User: A tyrosine on a target helix lies at the heart of this site, on an SGNH/GDSL hydrolase family protein from Bacteroidales. How does this 63-residue minibinder meet it?

Target: MKRFFFIVLLSLAASFRLSAAEGDSLRILWIGNSYTYFHDLPQIVKDIASSQRMRLSTTTVLKGGEQLSGHLKNPRLVSLLKSGGWDYVVVQEQSTLPSLATEDVIKTTYPYAHAIDSMAKAGSPGVKVIYYMTWGHKYGTIYKTDYEPAHHYTTMQERLKTSYLEMAYKNQSWCAPVGMAWKKVRDEHPEIQLYEDDCTHPSIYGSYLAANVIFTVICQRQYQTGVKCGIADEQAELLQQTAQHTVLENLRLINIR

Starting binder: MSKEELRKFLYRFIDYSYYLYELMEKDGYTKEFLEEFESLVNLYVKEFRRKFLGIDSDFEIYF

Computed backbone of the complex, before any changes:
Amino acid sequence: MKRFFFIVLLSLAASFRLSAAEGDSLRILWIGNSYTYFHDLPQIVKDIASSQRMRLSTTTVLKGGEQLSGHLKNPRLVSLLKSGGWDYVVVQEQSTLPSLATEDVIKTTYPYAHAIDSMAKAGSPGVKVIYYMTWGHKYGTIYKTDYEPAHHYTTMQERLKTSYLEMAYKNQSWCAPVGMAWKKVRDEHPEIQLYEDDCTHPSIYGSYLAANVIFTVICQRQYQTGVKCGIADEQAELLQQTAQHTVLENLRLINIR
Amino acid sequence: MSKEELRKFLYRFIDYSYYLYELMEKDGYTKEFLEEFESLVNLYVKEFRRKFLGIDSDFEIYF
Repeated sequence: MKRFFFIVLLSLAASFRLSAAEGDSLRILWIGNSYTYFHDLPQIVKDIASSQRMRLSTTTVLKGGEQLSGHLKNPRLVSLLKSGGWDYVVVQEQSTLPSLATEDVIKTTYPYAHAIDSMAKAGSPGVKVIYYMTWGHKYGTIYKTDYEPAHHYTTMQERLKTSYLEMAYKNQSWCAPVGMAWKKVRDEHPEIQLYEDDCTHPSIYGSYLAANVIFTVICQRQYQTGVKCGIADEQAELLQQTAQHTVLENLRLINIR
Repeated sequence: MSKEELRKFLYRFIDYSYYLYELMEKDGYTKEFLEEFESLVNLYVKEFRRKFLGIDSDFEIYF
């Protein structure tokens, strides 16, 4: 009775639309490190998408502290990109590398972002690669760099913004401007603690902001969601609106149109 | 513990797992031991997410 499925007409058409909505799940691959797995950021994006009647099927390639060059040594990543069928591939570099001088970023980051991007597009010809622009450390970083602009939040953030926009432009891909939204919240609402106590990793507020930016890039519209991750209504709405405005007011800058 | 505190605990556990893995690797532990450690960390993270956070989606890290 395997064909019985095709004979039950309109109620099966409704069930088929539910199964087709399930089978129409958009496939999203996340490549990154702790800036992606903290507070289960991919799940927050999936939950927000579900609240908007969009199903995301999530796959992750994540390693603490890892950079794009290291991810390319993982044969699972290469196999996943080659197997195809991705609607979105989200690419996140180690937190400090894109904040270095451009002559260093050209060597450490851009070739590996390009390799991932190229493999994604070869395996999945309609894929949207999304460069997840990260945020500057709370006080900048001196970790393994004498490049002075990285030593301060504001100049570190400008370097990250520049590097991620360049990756998106050079590869004809999209940018999710999390770092831009982060700066806006930090400047206008300093009472919202975006960082964990270590002054680098995201708090739940930071990951929630990031999730709303990334989802806004995917859906490209304003939305209302009840997914708030336990954040008070007023703050959750502020973070949602900041994310949405940052994306929708900058579509050409982030290479969407 | 609140769900926020439980999430924080989980992600700190993941970070400490990478530190421990690096120490064991430098101390010359076998590839087989390290692969088993990786499998167990992923198993515990999956069960913690499901049981205590109500999250049943796939989640995998690598070492």

Advisor: The binder's first helix lies against that residue, target Tyr37, while its tail runs along the target strand from Thr60 to Lys63. All structures here, and all verdicts on binding, are computed rather than measured. Each mutant is built on and compared with the baseline, the best design so far.

User: Binder Ile61, in the tail, rests on target Leu62. Suppose someone swapped in I61D. Would that be an upgrade?

Advisor: No, a predicted downgrade, with no reliable placement of the binder. A charged carboxylate probably makes a poor neighbour for a greasy leucine.

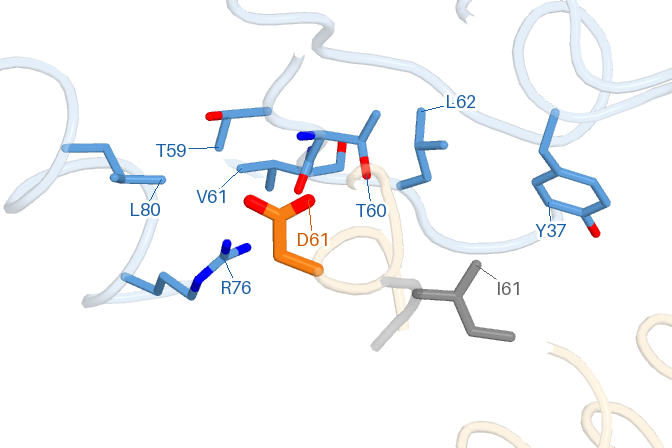
I61D on the earlier pose near target Tyr37 and Leu62, with the old side chain gray, the new orange and target residues blue. Each close-up shows one of several predicted models, with close polar atoms joined by dashes; the text counts only contacts that most of the models share.

User: Binder Tyr62 touches target Val61, Lys63 and Asn74, pairs backbones with target Leu62 and hydrogen-bonds to target His71. Would Y62L make a stronger or weaker binder?

Advisor: Weaker, by prediction, and its pose is uncertain. Leucine could keep the backbone bond, so the ring or hydroxyl likely matters.

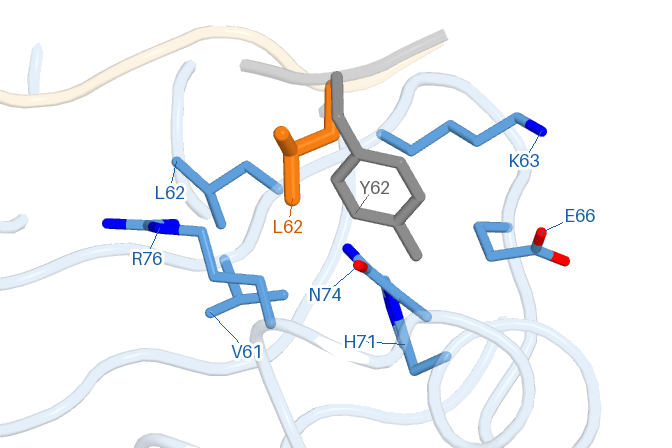
Y62L on the earlier pose, near target Leu62, His71 and Asn74.

User: Binder Glu60 makes a backbone hydrogen bond to target Thr60 and a salt bridge with target Arg76. Describe how E60K binds compared with the baseline.

Advisor: It is expected to bind more weakly. No dependable pose emerges, but lysine would plausibly turn attraction to that arginine into repulsion.

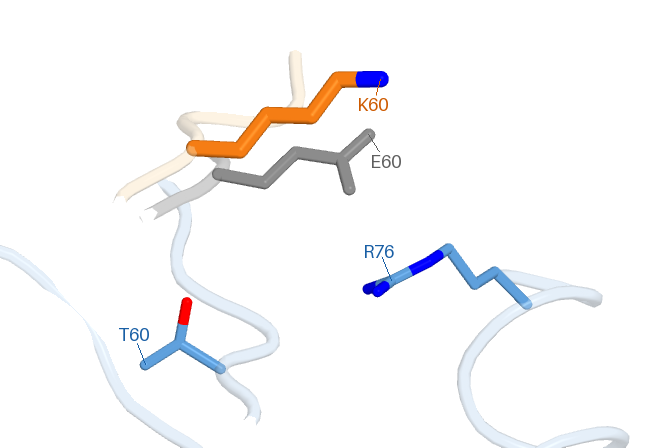
E60K beside target Thr60 and Arg76.

User: On the binder's first helix, Asp15 hydrogen-bonds to target Tyr37 and leans on target Phe38. Does D15V improve recognition?

Advisor: No, predicted recognition worsens, and the new contacts are unclear. Valine's side chain cannot hydrogen-bond, and its branching may also suit the helix poorly.

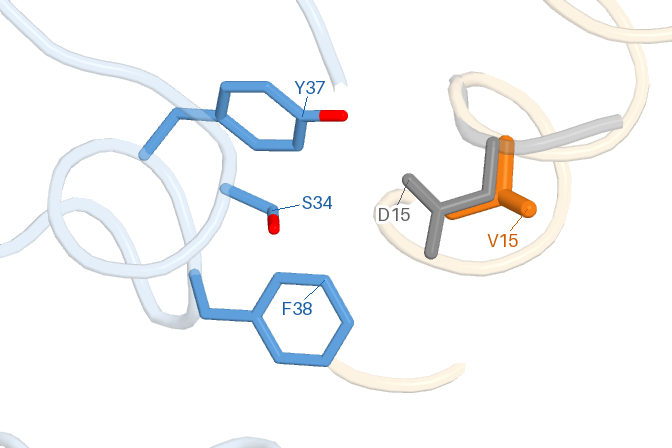
D15V on the earlier pose, near target Tyr37 and Phe38.

User: Where does D15W, replacing the same aspartate against target Tyr37 and Phe38, stand relative to the baseline?

Advisor: Behind it in the predictions, without a trustworthy pose. Two quite different hydrophobic residues both lose, suggesting that this spot prefers something small and polar.

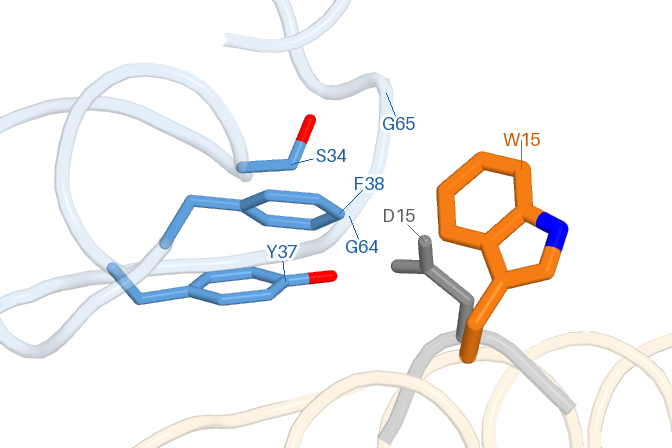
D15W with target Tyr37, Phe38 and Gly64.

User: On that helix, binder Glu4 grazes target Ile204, and binder Leu23 has no lasting target contact. Would swapping in E4H/L23Q be an upgrade?

Advisor: Yes, a large predicted upgrade, and both swaps enter the baseline. Binder His4 brushes target Glu196, while binder Gln23 still has no steady partner. Binder Tyr11 gains a hydrogen bond to target His39's backbone, and binder Ile61 now reaches target Tyr37. Meanwhile, binder Asp15 loses its bond to that tyrosine, and binder Ile55 and Ser57 leave target Gln43 and Lys46, respectively. Removing a negative charge near target Glu196 may help, but neither swap can be credited alone.

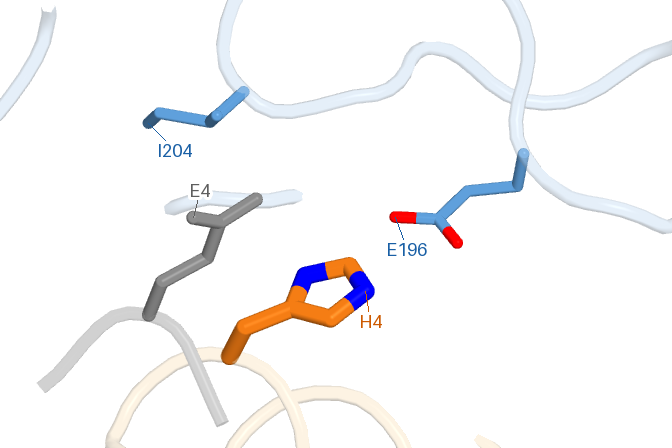
E4H with target Glu196 and Ile204.

User: Arg49, on the binder's second helix, forms a salt bridge with target Asp40. With R49K, would you call the binder stronger or weaker?

Advisor: Stronger, as modelled, so the swap carries forward. Lysine keeps the bridge and also nestles against target Asp40, which gains a hydrogen bond from binder Ser57. The slimmer cation may leave room for both partners.

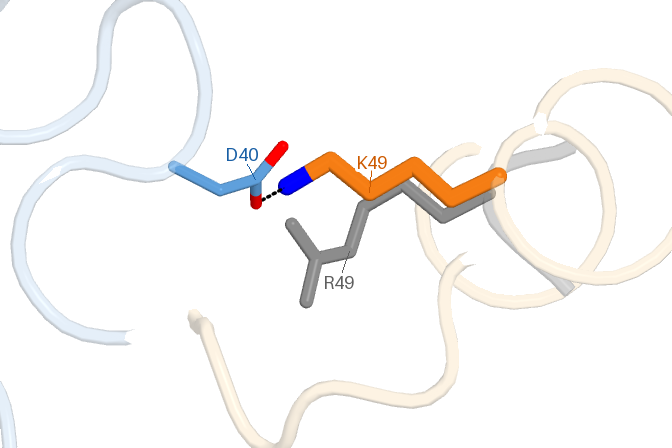
R49K beside target Asp40.

User: In the tail, binder Glu60 has its backbone bond to target Thr60, and binder Phe63 skims target Lys63. How does E60D/F63Y bind compared with the baseline?

Advisor: Far more weakly, the prediction says, with no convincing pose. Both swaps are chemically mild, and the contacts neither explain the drop nor show which is responsible.

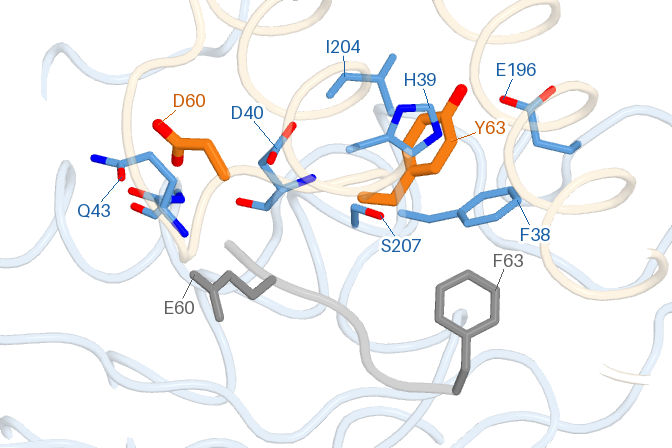
E60D/F63Y on the earlier pose, with target residues including Phe38, Asp40 and Gln43.

User: Binder Ile61 now sits against target Tyr37 and Leu62. Does I61V confer improved recognition?

Advisor: No, computed recognition worsens sharply, and the binder's position is in doubt. Valine is just one carbon smaller, so this patch seems to need reach as well as hydrophobicity.

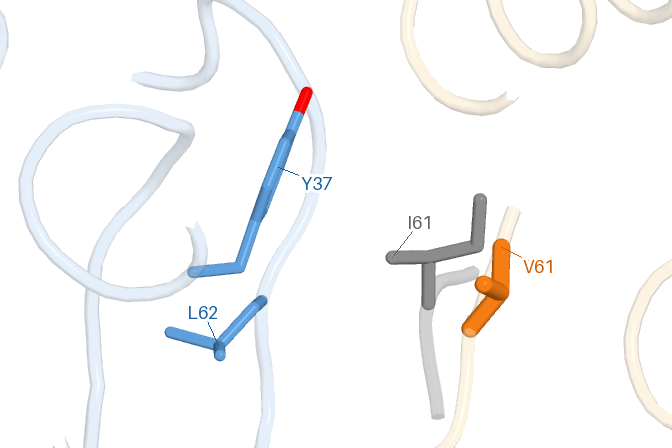
I61V with target Tyr37 and Leu62.

User: Arg7, on the binder's first helix, lies against target His39 and forms a salt bridge with target Asp40. Where does R7A stand?

Advisor: Far behind the baseline in predicted binding. Alanine keeps no consistent contact with the target, probably because it is too short to reach that loop.

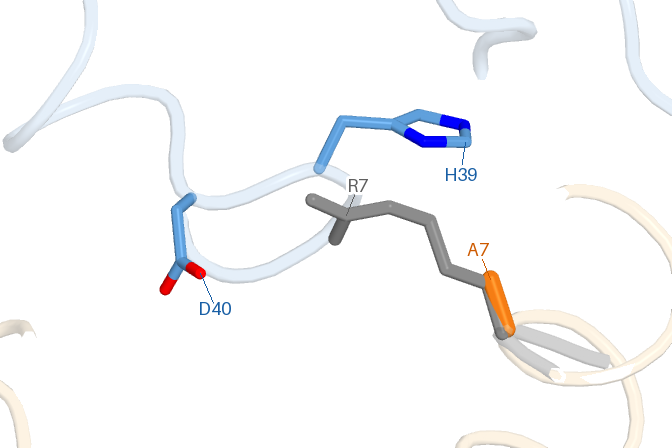
R7A with target His39 and Asp40.

User: Binder Tyr62 still lies along the target strand and bonds to target His71. Suppose someone swapped in Y62M. Is that an upgrade?

Advisor: No, a steep predicted downgrade, with the pose unresolved. Methionine is long and flexible, but presumably cannot stand in for a flat ring with a polar tip.

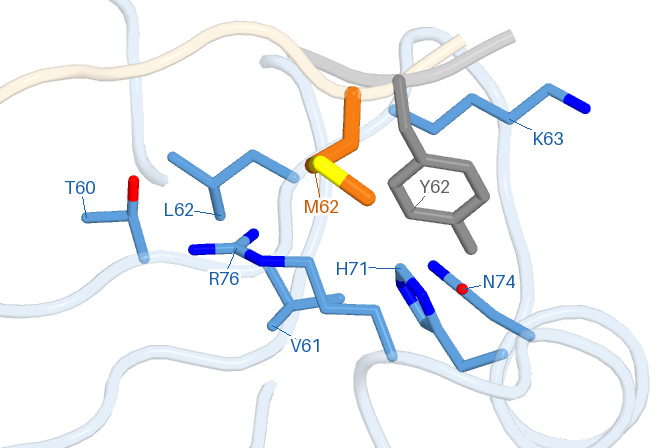
Y62M with target Leu62, Lys63 and His71.

User: Back at binder Arg7, with its contacts to target His39 and Asp40, would R7E give a stronger or weaker binder?

Advisor: Stronger, by prediction, and it becomes the baseline. Binder Glu7 hydrogen-bonds to target His39, although it gives up the salt bridge and sits near the like charge of target Glu196. Since arginine and glutamate both beat alanine, reaching the histidine seems more important than carrying a positive charge.

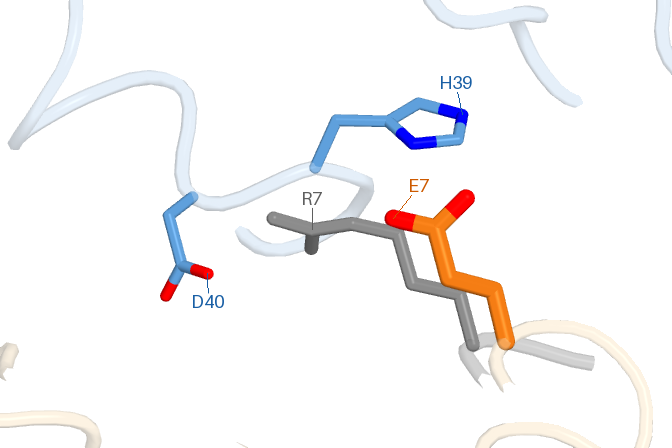
R7E with target His39 and Asp40.

User: Y62I replaces the binder tyrosine that contacts the target strand, along with target His71 and Asn74. Describe how this mutant compares with the baseline.

Advisor: It is predicted to bind much more weakly and cannot be placed with confidence. As with leucine and methionine, hydrophobic bulk alone appears insufficient.

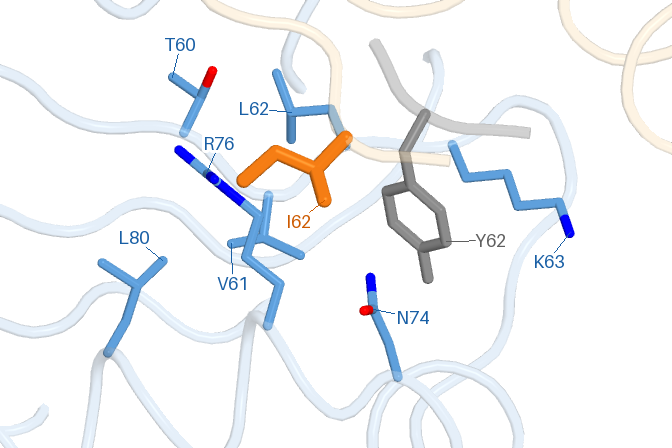
Y62I with target Val61, Leu62, Lys63 and Asn74.

User: Binder Tyr11 presses on target Tyr37 and Phe38 and bonds to target His39's backbone. In the tail, binder Phe59 also touches target Tyr37. Does Y11F/F59E improve recognition?

Advisor: No, modelled recognition is far worse, with no credible pose. One swap removes a hydrogen-bonding hydroxyl, and the other trades an aromatic contact for a charge. Either or both could be responsible.

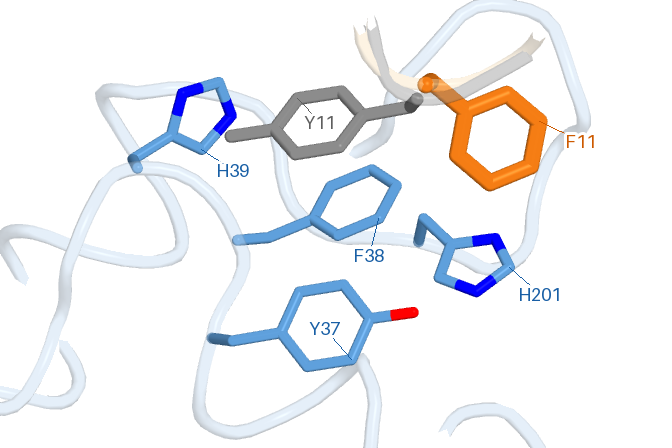
Y11F on the earlier pose, near target Tyr37, Phe38 and His39.

User: Y11W alone changes that same binder tyrosine against target Tyr37, Phe38 and His39. Where does it stand?

Advisor: About level with the baseline in the predictions, so tyrosine stays. Tryptophan loses the backbone bond and the contact with target Tyr37, resting instead on target Phe38, His39 and Glu196. Its broader ring may make up the difference.

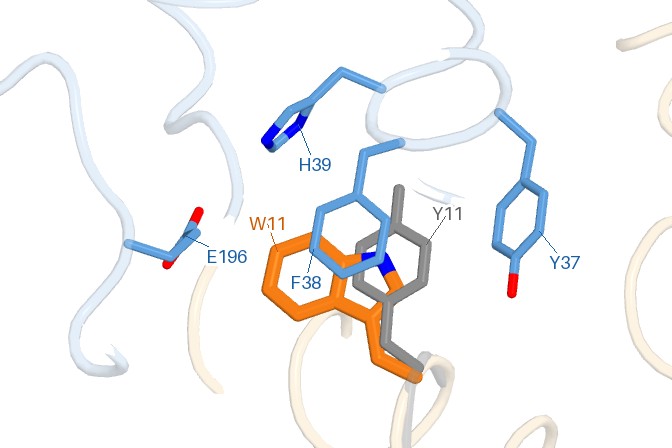
Y11W with target Tyr37, Phe38, His39 and Glu196.

User: In this baseline, binder Glu60 only grazes target Thr60, Leu62 and Arg76. Would E60M be an upgrade?

Advisor: No, a large computed downgrade. Methionine finds no stable target contact, and the binder shifts position. Losing the negative charge near target Arg76 may matter, though such faint contacts hardly explain so large an effect.

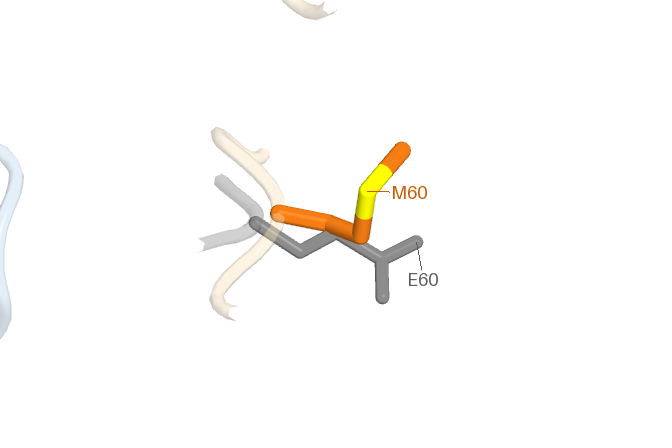
E60M with the old binder laid onto the new pose and no target residue close enough to draw.

User: If E60Y replaced that glutamate, with its light touch on target Thr60, Leu62 and Arg76, would the binder be stronger or weaker?

Advisor: Much weaker, as predicted, and no clear pose emerges. Tyrosine also removes the charge, which fits a preference for glutamate, but the cause remains uncertain.

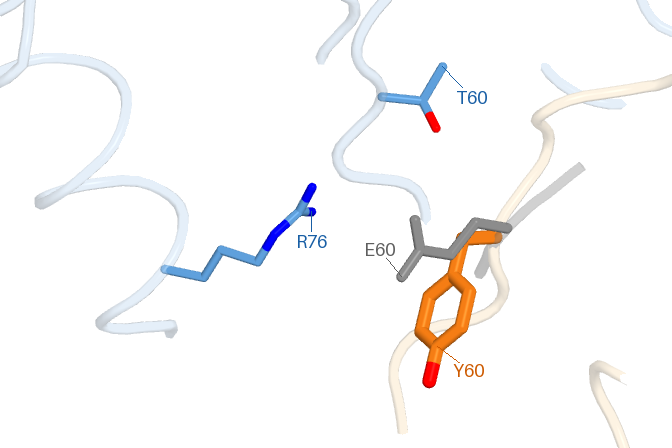
E60Y on the earlier pose, near target Thr60 and Arg76.

User: Which design ranks best overall, and what does this target want from a binder?

Advisor: The E4H/R7E/L23Q/R49K mutant ranks best, with a confidently modelled interface and predicted binding far better than the start's.

Its sequence: MSKHELEKFLYRFIDYSYYLYEQMEKDGYTKEFLEEFESLVNLYVKEFKRKFLGIDSDFEIYF

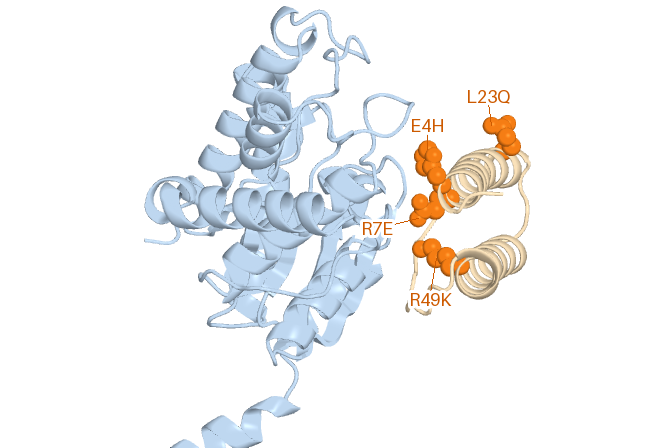
The whole final complex, with the target pale blue, the binder pale orange and side chains that differ from the start as orange spheres.

The predictions favor hydrophobic and aromatic cover for target Tyr37, supplied by binder Tyr11, Ile14, Phe59 and Ile61. Binder position 11 tolerates tryptophan, whereas position 61 prefers isoleucine to a smaller or charged residue. Along the target strand, they favor binder Tyr62, which pairs backbones with target Leu62 and hydrogen-bonds to target His71. Binder Tyr18 adds a bond to target Gly64's backbone, though no mutant tests it.

Around this core, they favor polar side chains that reach the target's loops: binder Glu7 to target His39, and binder Lys49 and Ser57 to target Asp40. In the final model, binder His4 also bonds to target Glu196 and binder Lys8 forms a salt bridge with target Asp197, although their separate contributions are unknown.

On the binder, the predictions argue against aliphatic replacements for Tyr62, trimming position 7 to alanine, and hydrophobic swaps at Asp15. They also favor keeping binder Glu60, however slight its contacts look.